# Shaping a minibinder for an Alcaligenaceae endoribonuclease

A proline, rigid and nonpolar, sits between a histidine and a valine in a loop of the target, an endoribonuclease from Alcaligenaceae. The binding site also takes in a helix and a stretch near the N-terminus. All structures and outcomes here come from computation, not measurement.

Target sequence: MSAPLTVTLPGAVHSLPFSPALVWGGLVFVSGQVGKHPVSDAFAEDIDAQTRQTLSNIKALLEAAGTSLDKALRMTIYMTDMQNEFAAMNAVFKEFFHGALPARSTVGISHLAKPGLKIEIDLVAYKD

Starting binder, 64 residues: MSFEEALKAKALSVSRRELEDGSIAFVAEFLDEVNGLIYTYKFIEKLSGTVDVSFVSQRPASDQ

Backbone model:
């Protein structure tokens, strides 16, 4: 079995101690993605925009890995204010899936890596 | 810094087109030295503040 292949997003910071995604054995493991714009470090304040940006980033990363968002198997959603923002997040999430839905957990947490980040999503997808 | 300025600072090439709804489409190429690839991505900077990103294609960084 071949070693895992690393996949990155454009403008990724190479000094960080993790891979954005790894492809191994027909599976794609995606590190937690946040609602930062690609290439820049900018991000919107509201949960709707951050969720949309996070899922767009994941979709592009999966496509670069040779798969697609529709092949997501397991997703974990981490939210800093889940009680107040879950419904808004979930409405945006639904826009990104049109067929089979991934297995999913959503949990509230105290902090993400940078102040102002509201959501992080990691996942495993399959690849044909 | 604007999204366009951020792209130009990091991409090998950037092309730009304003869409009918006022959003701005960019197509940009990036070097991945680790894998020896050049990735092409499309970005749509929407009026809402979201930047949609799509993978377009990849090619070897050394064509020969």
């Amino acid at each position: 079995m071949s070693a895992p292949l690393t996949v990155t997003l454009p403008g990724a910071v190479h000094s960080l101690p993790f891979s954005p995604a790894l492809v191994w054995g027909g599976l794609v493991f995606v590190s937690g993605q946040v609602g930062k714009h690609p290439v820049s470090d900018a991000f919107a304040e509201d949960i709707d925009a951050q969720t949309r940006q996070t899922l767009s980033n994941i979709k592009a990363l999966l496509e670069a890995a040779g798969t697609s968002l529709d092949k997501a198997l397991r997703m974990t959603i981490y939210m800093t204010d889940m009680q107040n923002e879950f419904a808004a997040m979930n409405a945006v999430f639904k826009e990104f899936f049109h067929g089979a839905l991934p297995a999913r957990s959503t949990v509230g947490i105290s902090h993400l890596a940078k102040p102002g980040l509201k959501i992080e999503i990691d996942l495993v997808a399959y690849k044909d | 810094m604007s999204f366009e300025e951020a792209l130009k600072a990091k991409a090998l090439s950037v092309s730009r087109r304003e869409l009918e709804d006022g959003s701005i489409a960019f197509v940009a190429e990036f070097l991945d030295e680790v894998n020896g690839l050049i990735y092409t991505y499309k970005f749509i900077e929407k009026l809402s503040g979201t930047v949609d990103v799509s993978f377009v294609s990849q090619r070897p960084a050394s064509d020969q």

The binder's helix 1 meets the target's Pro38 loop, while its strand 4 runs along the target helix from Arg52 to Ala64. Each trial makes paired replacements in the parent, the best binder so far, so neither replacement can take sole credit or blame.

## Trial 1: F3I and F55V

Problem: If the F3I/F55V variant were built, would it be expected to outbind the parent?

Solution: Probably not; it is predicted to fall far short. In the parent, Phe3 in helix 1 rests on target Pro38, and Phe55 in strand 4 covers target Glu63 and Ala64. The variant has no reliable bound arrangement, perhaps because smaller, branched side chains cover these patches poorly.

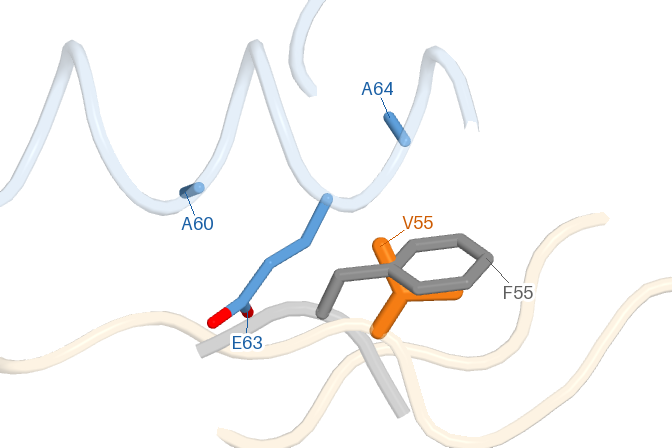
F55V near target Ala60, Glu63 and Ala64, with the old side chain gray, the new one orange and target residues blue. Here and below, any dashes link polar atoms that lie close in one sampled model; the text goes by what most predictions agree on, which may be fewer bonds.

## Trial 2: F30N and F55A

Problem: Is predicted binding diminished in the F30N/F55A variant?

Solution: Yes, diminished. The parent's Phe30, in strand 2, lies against target Pro10 and Val39. Neither Asn30 nor Ala55 keeps a lasting contact, suggesting that the lost nonpolar surface matters. A new hydrogen bond from binder Asp52 to target Ser56 does not make up for the losses.

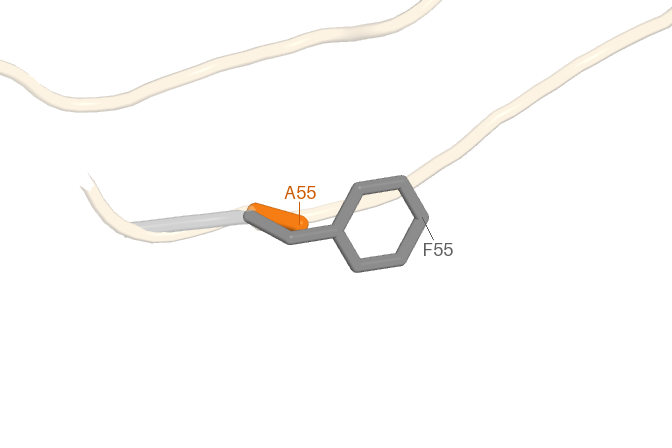
F55A, with the old binder laid onto the new pose and no target residue close enough to draw.

## Trial 3: F43V and G49R

Problem: Is the F43V/G49R variant predicted to improve on the parent?

Solution: No, it is a large step backward. Phe43 in strand 3 bridges target Pro10, Pro38 and Val39, while the backbone of Gly49 in strand 4 hydrogen-bonds to target His37. No convincing complex emerges. Valine may be too short to span the loops, and arginine may crowd glycine's place.

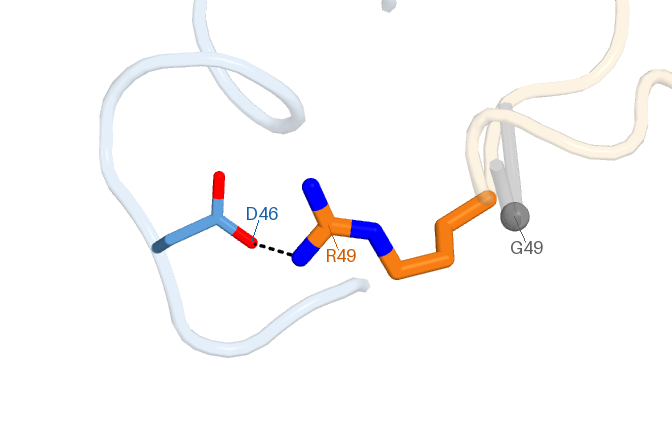
G49R near target Asp46.

## Trial 4: F30P and V51H

Problem: Would F30P with V51H likely compromise the binder's predicted hold?

Solution: Yes, likely severely. Val51 in strand 4 nestles against target His37 and Pro38, and its backbone hydrogen-bonds to target Gln53. The variant cannot be placed reliably. Histidine brings polarity to a nonpolar contact, while proline removes the Phe30 ring and may disrupt strand 2.

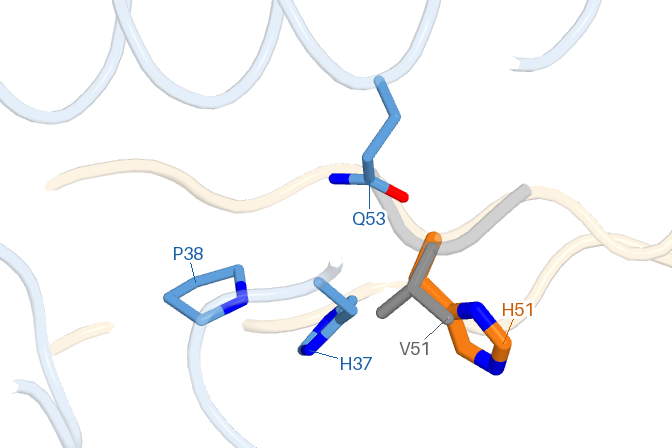
V51H near target His37, Pro38 and Gln53.

## Trial 5: F3Y and F55Y

Problem: Is the F3Y/F55Y variant predicted to strengthen or weaken binding?

Solution: It is predicted to strengthen it. Tyrosine keeps each ring and adds a hydroxyl. Tyr3 still rests on target Pro38, now hydrogen-bonds to its backbone and also reaches target Ser40, which may explain the gain. Tyr55 preserves the packing and the backbone hydrogen bond to target Glu63. Binder Tyr39 picks up target Ala64, though binder Lys10 loses its hydrogen bond to the target Val39 backbone. This variant becomes the parent.

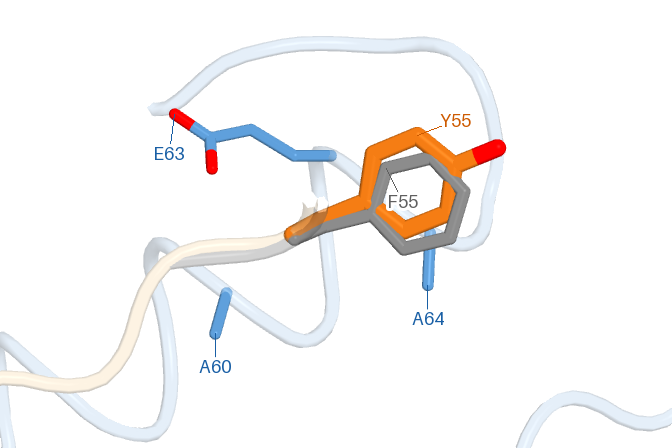
F55Y near target Ala60, Glu63 and Ala64.

## Trial 6: Y3M and V51Q

Problem: Assuming the Y3M/V51Q variant were built, would it be expected to beat the parent at binding?

Solution: Probably not; it is predicted to trail by a wide margin. Its placement on the target is uncertain. Methionine lacks the hydroxyl that links Tyr3 to target Pro38, and glutamine, like histidine earlier, may be too polar to replace Val51 against that proline.

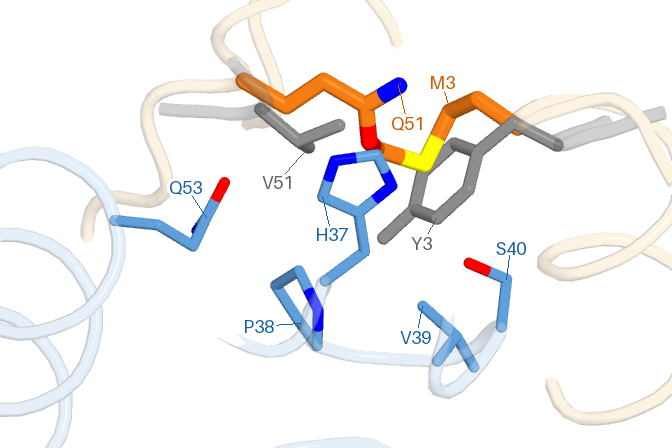
V51Q and Y3M near target His37, Pro38, Val39, Ser40 and Gln53.

## Trial 7: Y39R and Q58R

Problem: Is computed binding diminished in the Y39R/Q58R variant?

Solution: No, it is enhanced. In strand 3, Arg39 keeps tyrosine's packing on target Ala64 and adds a hydrogen bond to its backbone. Arginine plausibly suits the free carbonyls at the end of a helix. In strand 4, Arg58 only grazes target Ala64, as glutamine does. Both replacements carry forward.

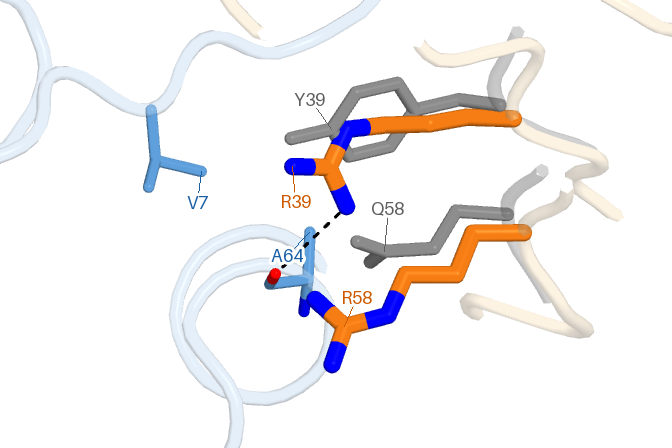
Y39R and Q58R near target Val7 and Ala64.

## Trial 8: F30E and V53A

Problem: Does the F30E/V53A variant promise better predicted binding than the parent?

Solution: No, it is a major setback. Val53 in strand 4 fits among target Pro38, Ser56 and Ala60, with a backbone hydrogen bond to that serine. No dependable complex is found. Alanine probably leaves a gap, while glutamate at position 30 brings charge to the nonpolar patch of target Pro10 and Val39.

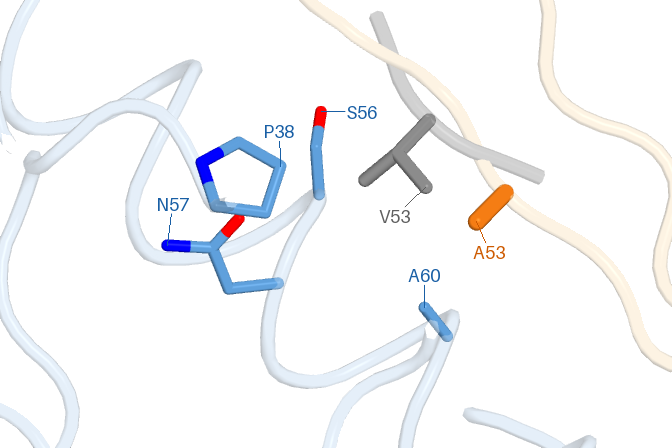
V53A near target Pro38, Ser56, Asn57 and Ala60.

## Trial 9: L7V and Y55F

Problem: Would L7V with Y55F likely loosen the binder's modelled grip?

Solution: Yes, likely a great deal. Leu7 in helix 1 leans on target Val39, which the shorter Val7 hardly reaches. Phe55 keeps tyrosine's contacts with target Glu63 and Ala64. The visible loss is thus at position 7, although the missing hydroxyl may also matter.

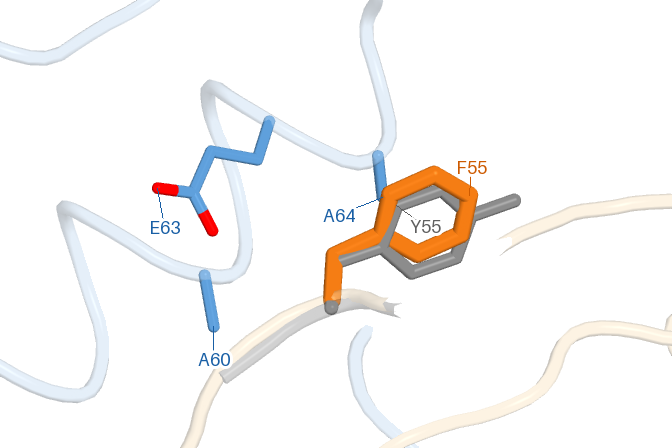
Y55F near target Ala60, Glu63 and Ala64.

## Trial 10: Y41W and V51I

Problem: Are Y41W and V51I expected to strengthen or weaken binding?

Solution: They are expected to strengthen it. In strand 3, Tyr41 rests on target Pro10, whereas the broader Trp41 also reaches target Leu9, Ala60 and Ala64, plausibly filling the nonpolar space between loop and helix. Ile51 keeps valine's contacts. Binder Ala6 settles on target Ser40, while Tyr3 gives up its packing on target Pro38. This variant is the new parent.

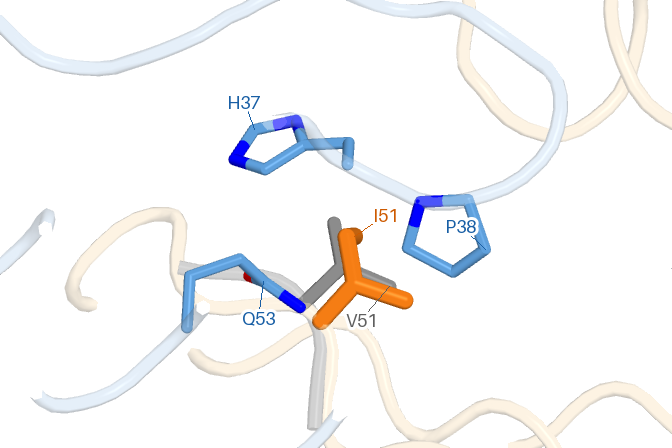
V51I near target His37, Pro38 and Gln53.

## Trial 11: K10Q and F43I

Problem: If built, would the K10Q/F43I variant be predicted to bind better than the parent?

Solution: Probably not; it is expected to lag far behind. In helix 1, Gln10 keeps the hydrogen bond that Lys10 now makes to the target Gly11 backbone, but packs on that glycine instead of target Val39. Ile43 retains only target Pro10, and Tyr3 loses its hydrogen bond. The binder's modelled grip on the Pro38 loop appears to slip.

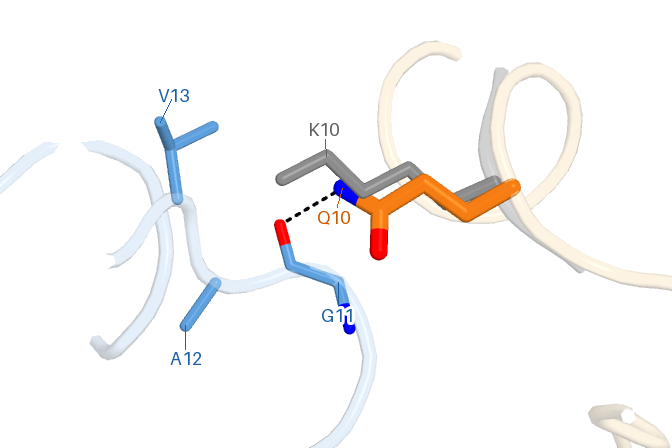
K10Q near target Gly11, Ala12 and Val13, with the old binder laid onto the new pose.

## Trial 12: A6T and L7N

Problem: Is modelled binding diminished in the A6T/L7N variant?

Solution: Yes, greatly. In helix 1, Thr6 adds target Val39 to alanine's contact with target Ser40, but polar Asn7 only brushes that valine. Binder Phe30 loses it too, and Tyr3 loses its hydrogen bond. The nonpolar cluster around target Val39 seems to loosen.

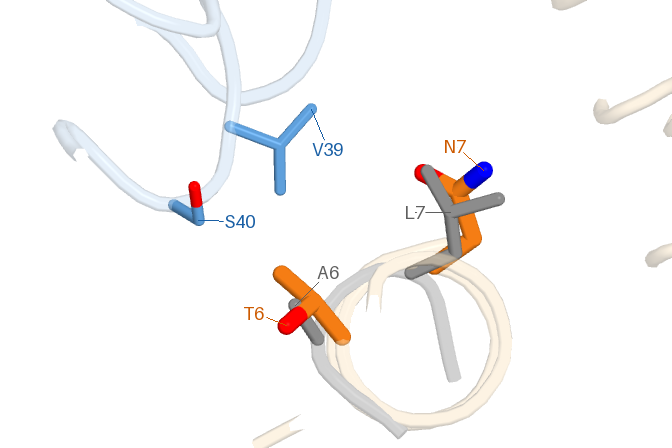
A6T and L7N near target Val39 and Ser40.

## Trial 13: W41F and V53R

Problem: Is the W41F/V53R variant a predicted improvement on the parent?

Solution: No, it is a long step back, with no trustworthy bound arrangement. Phenylalanine offers less surface than Trp41, and a long, charged arginine probably fits poorly where Val53 meets target Pro38, Ser56 and Ala60.

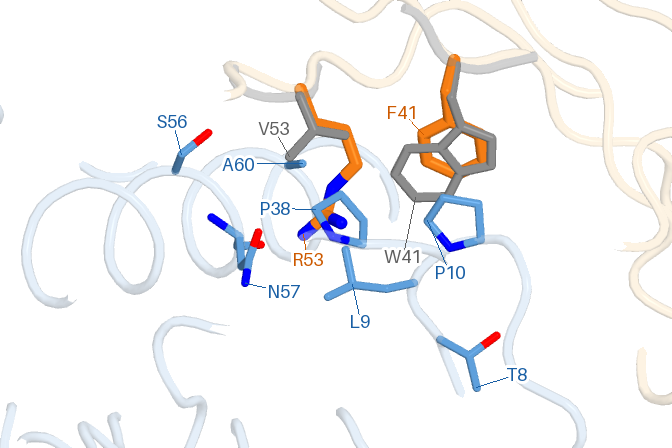
V53R and W41F near target Leu9, Pro10, Pro38, Ser56 and Ala60, with the variant laid onto the earlier design's pose.

## Trial 14: A6E and R39Y

Problem: Would A6E with R39Y likely compromise the predicted hold on the target?

Solution: Yes, it likely would. Glu6 touches target Ser40 as alanine does. Arg39 only skims target Ala64 in this parent, and Tyr39 does likewise. Binder Lys10 and Arg58 even gain hydrogen bonds to the target backbone, so the contacts do not explain the decline.

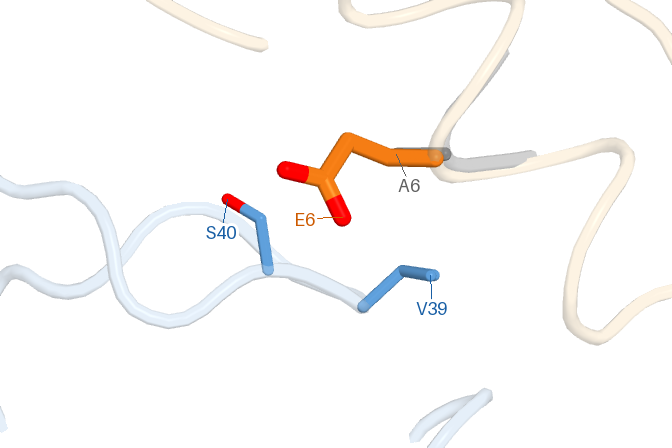
A6E near target Val39 and Ser40.

## Trial 15: W41V and S54D

Problem: Is the W41V/S54D variant predicted to bind more strongly or more weakly?

Solution: It is predicted to bind far more weakly. Ser54 in strand 4 lies at the fringe of target Lys59, Ala60 and Glu63. The variant finds no convincing placement. Valine probably leaves tryptophan's space underfilled, and aspartate may repel target Glu63 despite the nearby lysine.

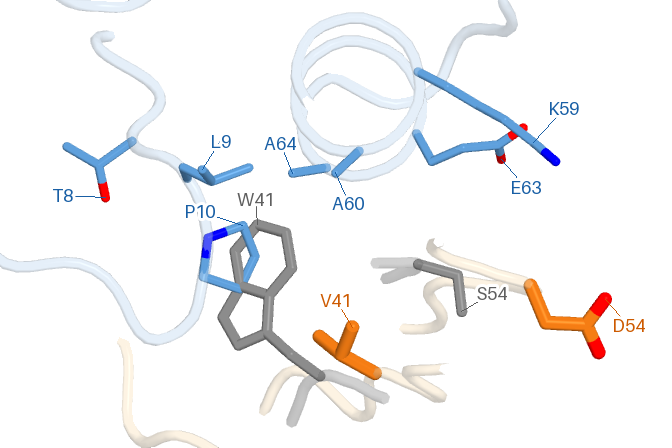
W41V and S54D near target Leu9, Pro10, Lys59, Ala60, Glu63 and Ala64.

## Trial 16: Y3L and R39Y

Problem: Assuming the Y3L/R39Y variant were made, would it be expected to surpass the parent?

Solution: Probably not; it is predicted to bind far less well. Leu3 loses tyrosine's hydrogen bond to target Pro38 and only grazes that loop. Tyr39 remains marginal, and Tyr55 loses its backbone hydrogen bond to target Glu63. The drop exceeds that of trial 14, which shares R39Y, hinting that Tyr3 matters.

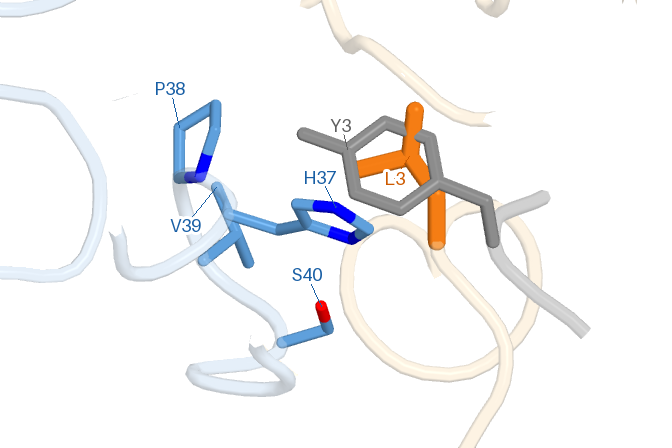
Y3L near target His37, Pro38, Val39 and Ser40.

## Trial 17: F30V and Y55T

Problem: Is predicted binding diminished in the F30V/Y55T variant?

Solution: Yes, sharply. Val30 keeps target Pro10 but loses target Val39. Thr55 loses target Glu63 and scarcely reaches target Ala64, while binder Trp41 parts from target Ala60. Both new side chains seem too short to replace a ring.

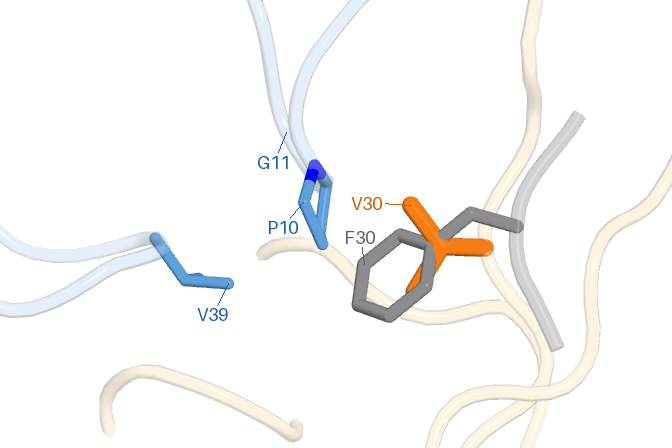
F30V near target Pro10, Gly11 and Val39.

## Trial 18: L7Q and K10F

Problem: Is the L7Q/K10F variant predicted to be an advance on the parent?

Solution: No, it is a large step backward. Gln7, like valine and asparagine earlier, has little contact with target Val39. Phe10 packs against target Gly11, Val13 and Val39 but cannot supply lysine's hydrogen bond. The added packing apparently fails to offset these losses.

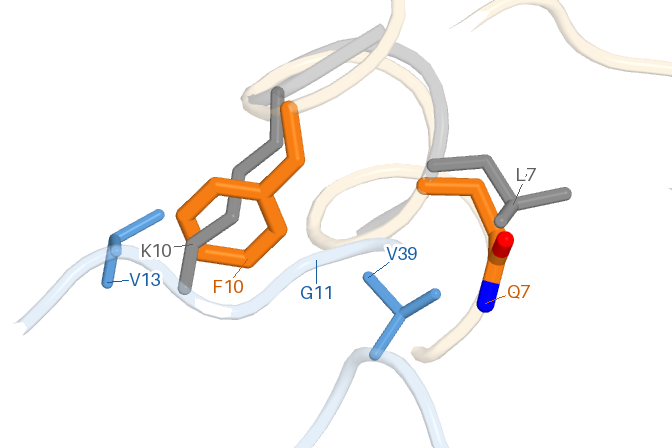
K10F and L7Q near target Gly11, Val13 and Val39.

## What this target wants

The best design comes from trial 10 and carries F3Y, Y39R, Y41W, V51I, F55Y and Q58R. It is predicted to bind far better than the starting binder, with a confidently modelled interface.

Final binder: MSYEEALKAKALSVSRRELEDGSIAFVAEFLDEVNGLIRTWKFIEKLSGTIDVSYVSRRPASDQ

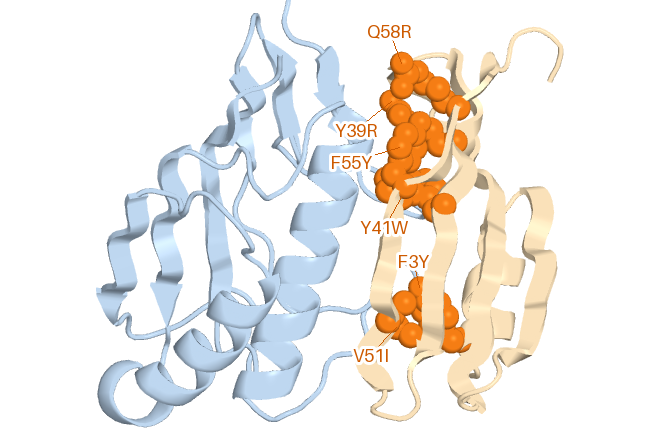
The final complex, with the target pale blue, the binder pale orange and side chains that differ from the start as orange spheres.

The predictions favor nonpolar cover for target Pro10, Pro38 and Val39, supplied by binder Leu7, Phe30 and Phe43. They also favor a broad tryptophan at binder position 41, reaching from target Leu9 to Ala64. Along strand 4, they prefer compact hydrophobic residues at 51 and 53 and an aromatic ring at 55.

Polar contacts complete the modelled interface. Binder Tyr3, Lys10 and Asn35 hydrogen-bond to the target backbone at Pro38, Gly11 and Thr6, respectively, and binder Asp52 pairs with target Ser56 and Lys59. Strand 4 offers its own backbone to target His37, Gln53, Ser56 and Glu63. The arginines at 39 and 58 arrive with a predicted gain but end up peripheral.

With the caution that every replacement is tested in a pair, the predictions argue against shrinking the aromatic residues, giving up the tyrosine at 3 or the lysine at 10, and placing polar or charged side chains at binder positions 7, 30, 51 and 53.